Mutating a minibinder against human RPB7

The target is human DNA-directed RNA polymerase II subunit RPB7: MFYHISLEHEILLHPRYFGPNLLNTVKQKLFTEVEGTCTGKYGFVIAVTTIDNIGAGVIQPGRGFVLYPVKYKAIVFRPFKGEVVDAVVTQVNKVGLFTEIGPMSCFISRHSIPSEMEFDPNSNPPCYKTMDEDIVIQQDDEIRLKIVGTRVDKNDIFAIGSLMDDYLGLVS

The starting binder is a 66-residue minibinder: RKISIFDALKRYIRVGVRHGIDGDAVVDVANFLRSAHVRDGEISSEELRRALSKSDDELLEFFRRR

All structures and binding changes here come from a computational model that judges predicted interfaces; none is measured.

1. The first variant makes K2S, I13M and R14A in the starting binder, our baseline. Binder loop residue Lys2 grazes target Glu142. In helix 1, Ile13 rests against target Phe2, Ile46 and Ile75, and Arg14 hydrogen-bonds to the Ile46 backbone. After these mutations, the binder is predicted to bind about as before, so the baseline stays. Ser2 and Ala14 make no steady contact and Met13 loses target Ile46, while binder Ile5 gains a backbone hydrogen bond to target Glu142. Gains and losses may cancel.

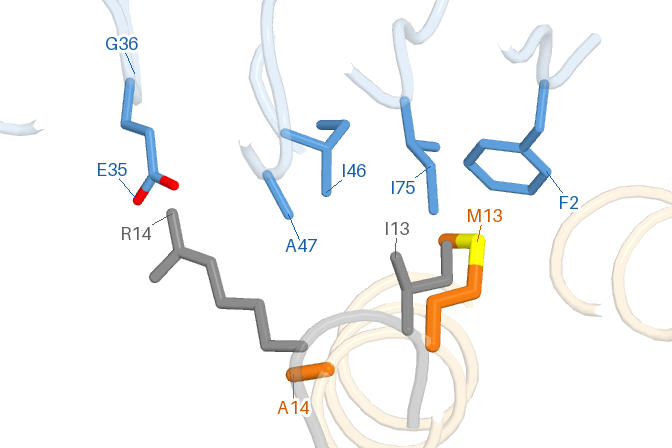
I13M and R14A near target Phe2, Ile46 and Ile75, with old side chains gray, new ones orange and target residues blue. These views use one predicted model apiece and draw its polar contacts as dashes; the text goes by what most predictions agree on, which may be fewer bonds.

2. Next come L9M in helix 1 and N31F and H37Q in helix 2. Binder Leu9 and Asn31 touch target Phe2, Asn31 also hydrogen-bonds to its backbone, and His37 hydrogen-bonds to target Asp86. This variant's predicted affinity seems about the same as the baseline's, and it is set aside. Met9 and Gln37 preserve the old contacts, but Phe31, lacking an amide, loses the backbone bond. A new salt bridge from binder Arg34 to target Glu83 may help compensate.

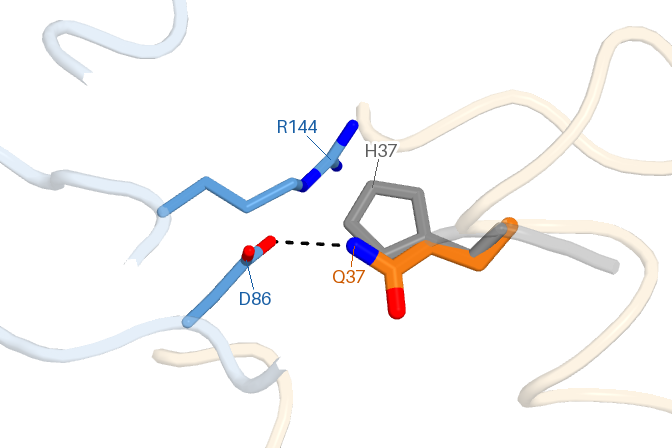
H37Q beside target Asp86 and Arg144.

3. This variant combines F6Q, K10I and G23T. In helix 1, Phe6 nestles among target Phe2, Ile46, Phe77, Gly102 and Pro103, while Lys10 brushes Ile46. Gly23 in helix 2 skims target His4, Thr49 and Ile75. Assuming the binder acquires these mutations, the complex is expected to be far less stable. Ile10 and Thr23 add packing, but Gln6 touches only target Ile101. Putting a polar amide into this hydrophobic patch is a likely cost, though its effect is not isolated.

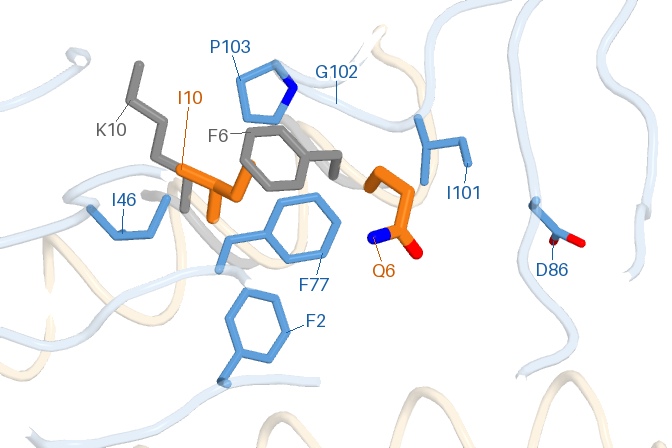
F6Q and K10I among target Phe2, Ile46, Phe77, Ile101 and Pro103.

4. F6W alone enlarges the binder ring that sits against target Phe2, Phe77 and their neighbors. After F6W, the modelled binder holds on about as tightly as the baseline, which is retained. Trp6 reaches target Met1 and Ile101 but gives up Ile46 and Pro103. The patch apparently accepts a larger aromatic group, with one set of contacts traded for another.

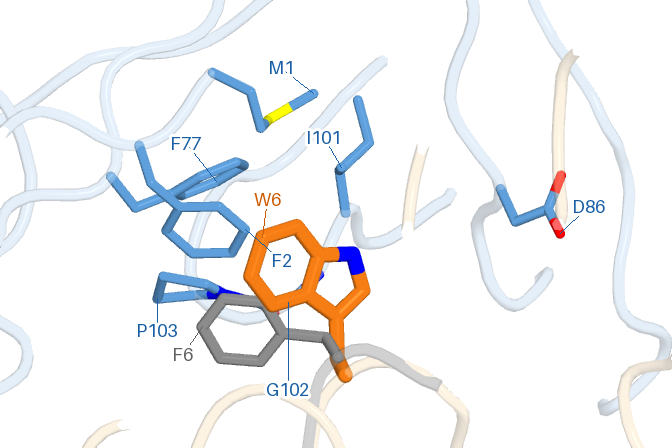
F6W among target Met1, Phe2, Phe77, Ile101 and Gly102.

5. I13Y, V26L and S45R alter helices 1, 2 and 3, respectively. Binder Ile13 contacts target Phe2, Ile46 and Ile75, Val26 shares target Ile75, and Ser45 just reaches target Val171. The interface after these mutations is predicted to be far less stable. Tyr13 and Leu26 keep the same partners, while Arg45 forms salt bridges with target Asp86 and Glu142 but approaches target Arg144. Binder Arg14 loses its bond to the target backbone. Crowding or charge repulsion could outweigh the new bridges.

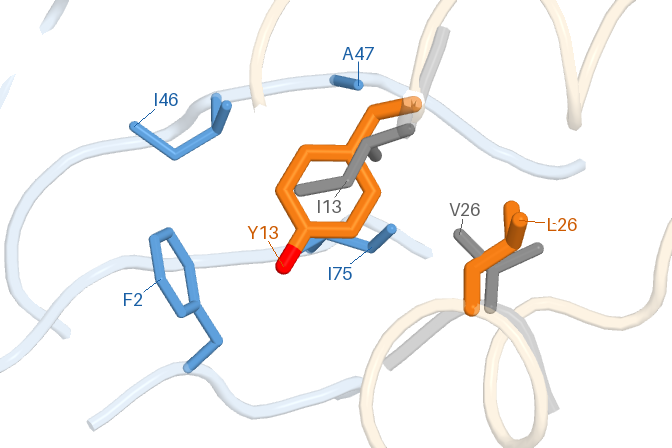
I13Y and V26L near target Phe2, Ile46 and Ile75.

6. Now consider I13V, N31L and V38D. Binder Ile13 and Asn31 both touch target Phe2, and Val38 in helix 2 leans on target Val84. The computed change in binding is a decrease. The shorter Val13 no longer reaches target Phe2, Leu31 touches it without the hydrogen bond, and the charged Asp38 scarcely meets target Val84 or Arg144. Any of these losses could contribute.

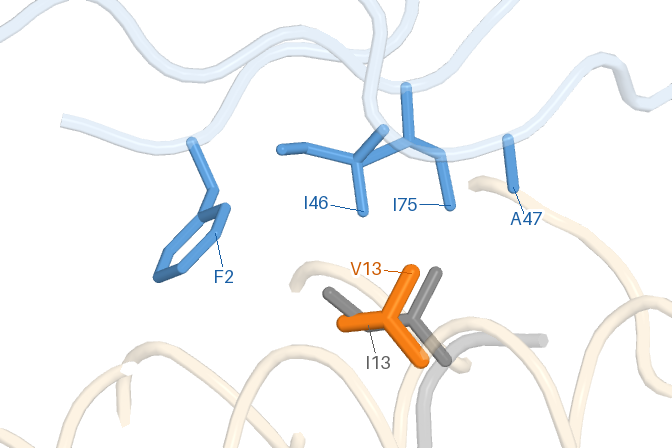
I13V near target Phe2, Ile46 and Ile75.

7. This variant carries R34L, V38I and R49A. In helix 2, Arg34 touches target Met1 and hydrogen-bonds to the backbone of Val84, the residue that binder Val38 contacts. Arg49 in helix 3 forms a salt bridge with target Glu142. After these mutations, the binder is expected to bind much as before, and none is kept. Both polar links disappear, but Leu34 still touches target Met1 and Ile38 extends to target Arg144. Those links may be worth little, or added packing may replace them.

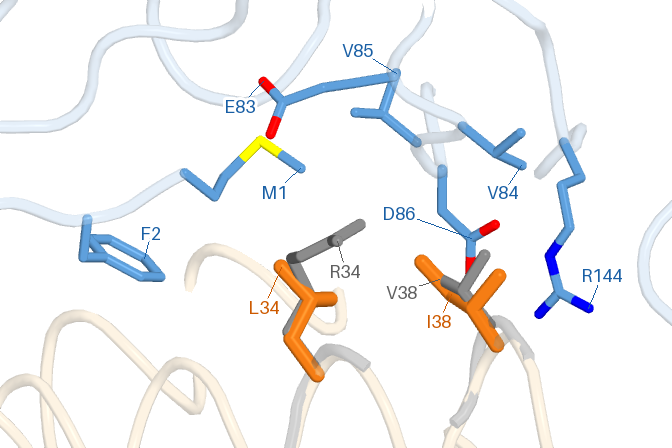
V38I and R34L near target Met1, Val84 and Arg144.

8. Here R34L accompanies H37Q and R49Y, replacing the binder's polar links to target Val84, Asp86 and Glu142, respectively. Predicted affinity is seemingly level with the baseline's, so nothing carries forward. Leu34 makes only glancing contact and Tyr49 has no steady partner. Gln37 keeps the bond to target Asp86 and adds one from its backbone to target Arg144, again suggesting that glutamine can stand in for histidine here.

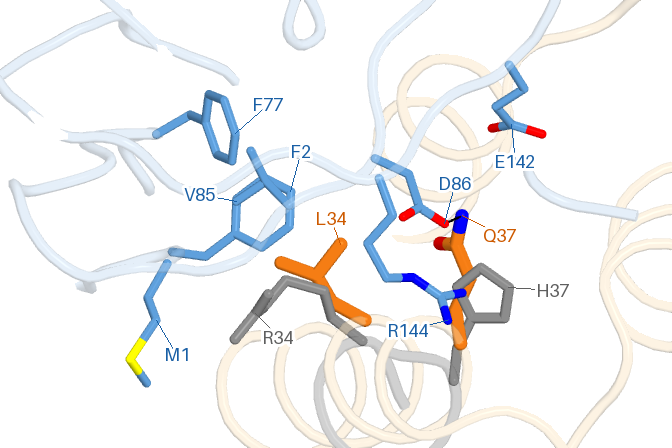
H37Q and R34L near target Phe2, Phe77, Asp86 and Arg144.

9. The next mutations are I5L, I13M and R34H. Binder Ile5 in helix 1 grazes target Glu142, Ile13 contacts target Phe2, Ile46 and Ile75, and Arg34 engages target Met1 and Val84. If the binder acquires all three, the complex is predicted to be slightly more stable, and this becomes the baseline. Leu5 stays peripheral and Met13 loses target Ile75. His34 keeps arginine's contacts and adds target Val85, while binder Asn31 gains a hydrogen bond to the target's Met1 backbone. These additions may explain the small gain.

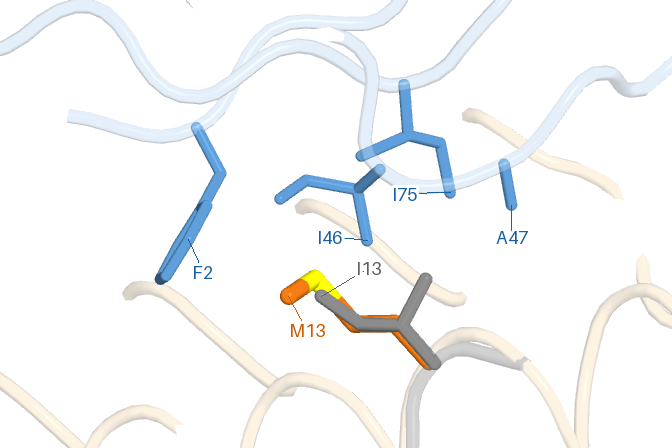
I13M beside target Phe2, Ile46 and Ile75.

10. F6W returns on the new baseline, where binder Phe6 occupies the same hydrophobic patch. After F6W, the binder is predicted to grip about as tightly as the baseline, so Phe6 stays. This time Trp6 keeps target Ile46, Phe77, Gly102 and Pro103 but loses Phe2. The extra bulk again appears tolerated without benefit.

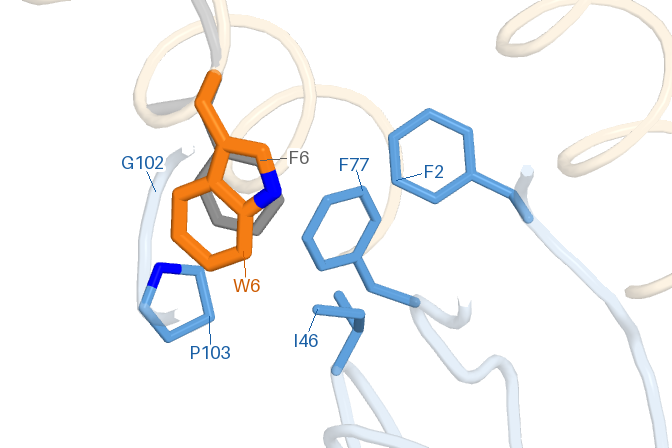
F6W among target Phe2, Ile46, Phe77, Gly102 and Pro103.

11. R14F replaces the helix 1 arginine that hydrogen-bonds to the target's Ile46 backbone. The modelled interface after R14F is probably less stable, and the baseline stands. Phe14 lies against target Ile46 and Ala47, while binder Met13 and Val17 lose their respective contacts with those residues. The ring seems to sacrifice a hydrogen bond merely to take over its neighbors' packing.

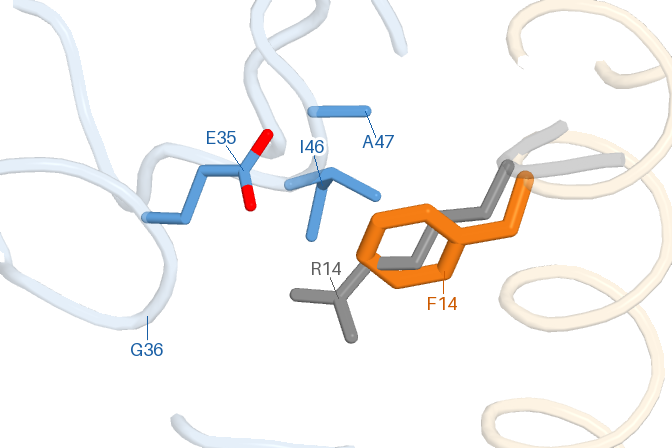
R14F near target Glu35, Gly36, Ile46 and Ala47.

12. This variant makes S4T, V17I and I43F. Binder loop residues Ser4 and Ile43 have no steady target partner, while Val17 in helix 1 touches target Ala47 and Thr49. The computed change in binding is an increase, and all three join the baseline. Thr4 now touches target Glu142, although binder Arg49 loses its salt bridge there. Ile17 trades target Ala47 for Ile75, which binder Met13 also reaches, and Phe43 makes no lasting contact. Fuller hydrophobic packing may help, but no single mutation can be credited.

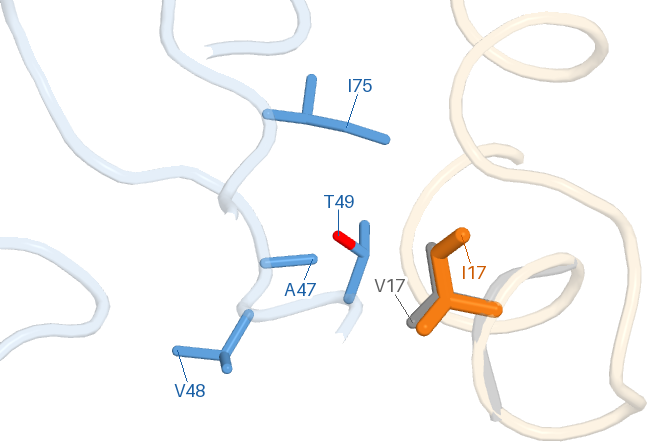
V17I near target Ala47, Val48, Thr49 and Ile75.

13. H34R restores the original residue where binder His34 touches target Met1 and Val85 and bonds to the Val84 backbone. After H34R, the binder is predicted to bind more loosely, so His34 stays. Arg34 keeps the backbone bond but misses target Val85. Hydrogen bonds from binder Asn31 to target Met1 and from binder His37 to target Arg144 also vanish. This single reversal suggests that the compact ring fits better than the long, flexible arginine.

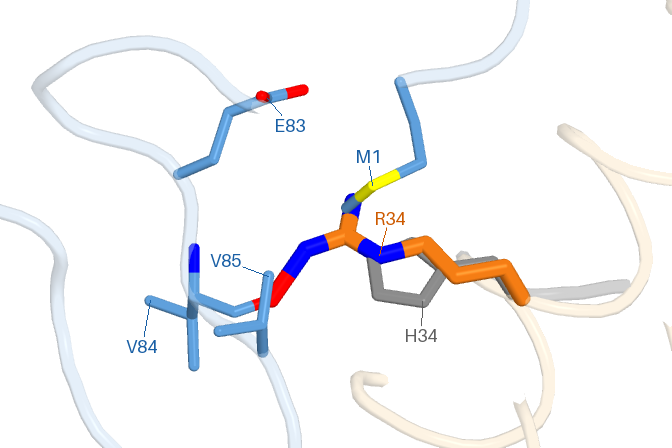
H34R beside target Met1, Glu83, Val84 and Val85.

14. K2R and I3K in the binder's opening loop accompany F6M. Lys2 rests on target Glu142, binder Ile3 brushes it, and Phe6 fills the hydrophobic patch. This variant's predicted affinity appears far lower than the baseline's. Arg2 and Lys3 make no steady contact, and Met6 retains target Phe2, Phe77 and Gly102 but loses Ile46 and Pro103. A flexible chain may cover the patch less well than a ring, though the loop mutations could share the blame.

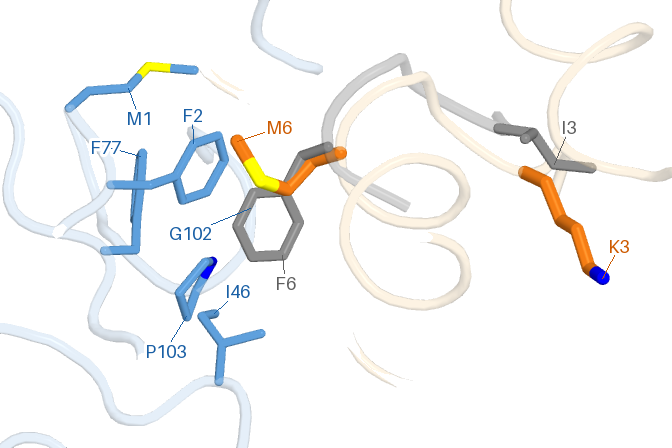
F6M and I3K with target Phe2, Ile46, Phe77, Gly102 and Pro103.

15. F6T, D24H and H34F come together. Binder Phe6 covers the patch around target Phe77, Asp24 in helix 2 hydrogen-bonds to target His4, and His34 bonds to the target's Val84 backbone. Assuming the binder takes these on, the complex is expected to be far less stable. The binder cannot be placed reliably, so its new contacts are unknown. Removing an aromatic anchor and two hydrogen-bonding residues at once may leave too little to position it.

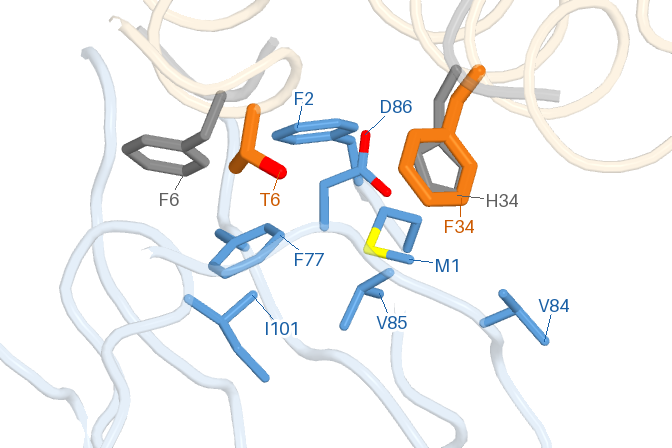
F6T and H34F with target Met1, Phe2, Phe77, Val84 and Val85.

16. E42T changes a binder loop glutamate that has no steady contact with the target. After E42T, the binder is predicted to hold on more tightly than the baseline, and the mutation is kept. Thr42 has no steady target partner either, so the contacts do not explain the gain. An effect on loop shape or overall charge is possible.

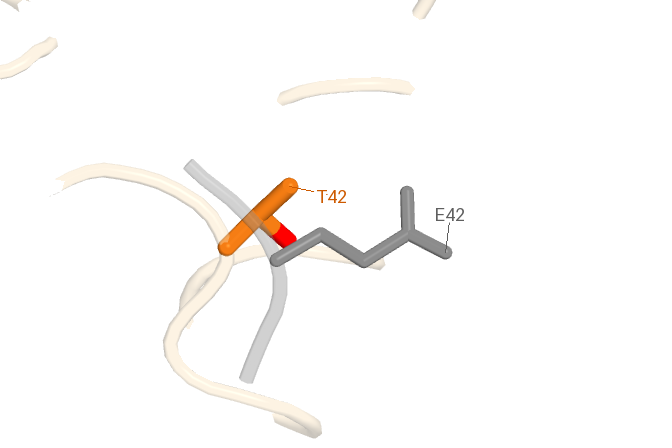
E42T, with no target residue near enough to draw.

The best design carries S4T, I5L, I13M, V17I, R34H, E42T and I43F, and is predicted to bind far better than the start, with a confidently modelled interface. Its sequence is: RKITLFDALKRYMRVGIRHGIDGDAVVDVANFLHSAHVRDGTFSSEELRRALSKSDDELLEFFRRR

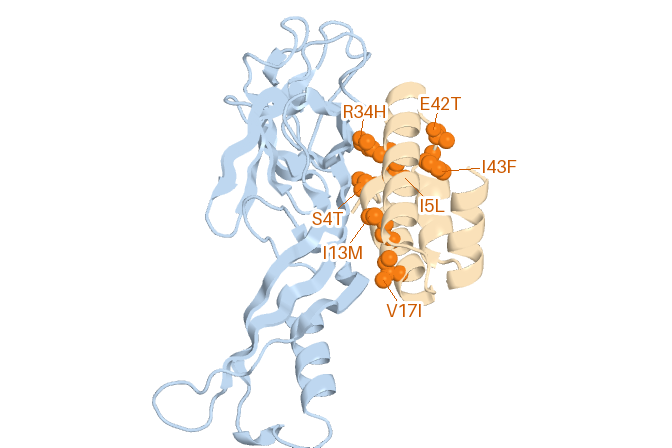
The final complex, with the target pale blue, the binder pale orange and side chains that differ from the start as orange spheres.

The predictions favor a binder that covers target Phe2, Ile46, Ile75 and Phe77 with hydrophobic side chains. Binder position 6 appears to need an aromatic ring: phenylalanine and tryptophan fare alike, whereas variants with glutamine, methionine or threonine, all carrying other mutations too, fare far worse. Binder Leu9, Met13, Ile17, Val27 and Ala30 complete this surface.

Around it, the predictions favor side chains that hydrogen-bond to the target's backbone, namely binder Arg14, Asn31 and His34, with histidine preferred over arginine at 34. Binder Asp24 and His37 supply polar partners for target His4 and Asp86, and valine or isoleucine suits binder position 38. Threonine is favored over glutamate at 42, while the salt bridge from binder Arg49 appears dispensable. The predictions argue against losing the ring at 6, probably against phenylalanine at 14, and against the combinations of I13Y, V26L and S45R or of I13V, N31L and V38D.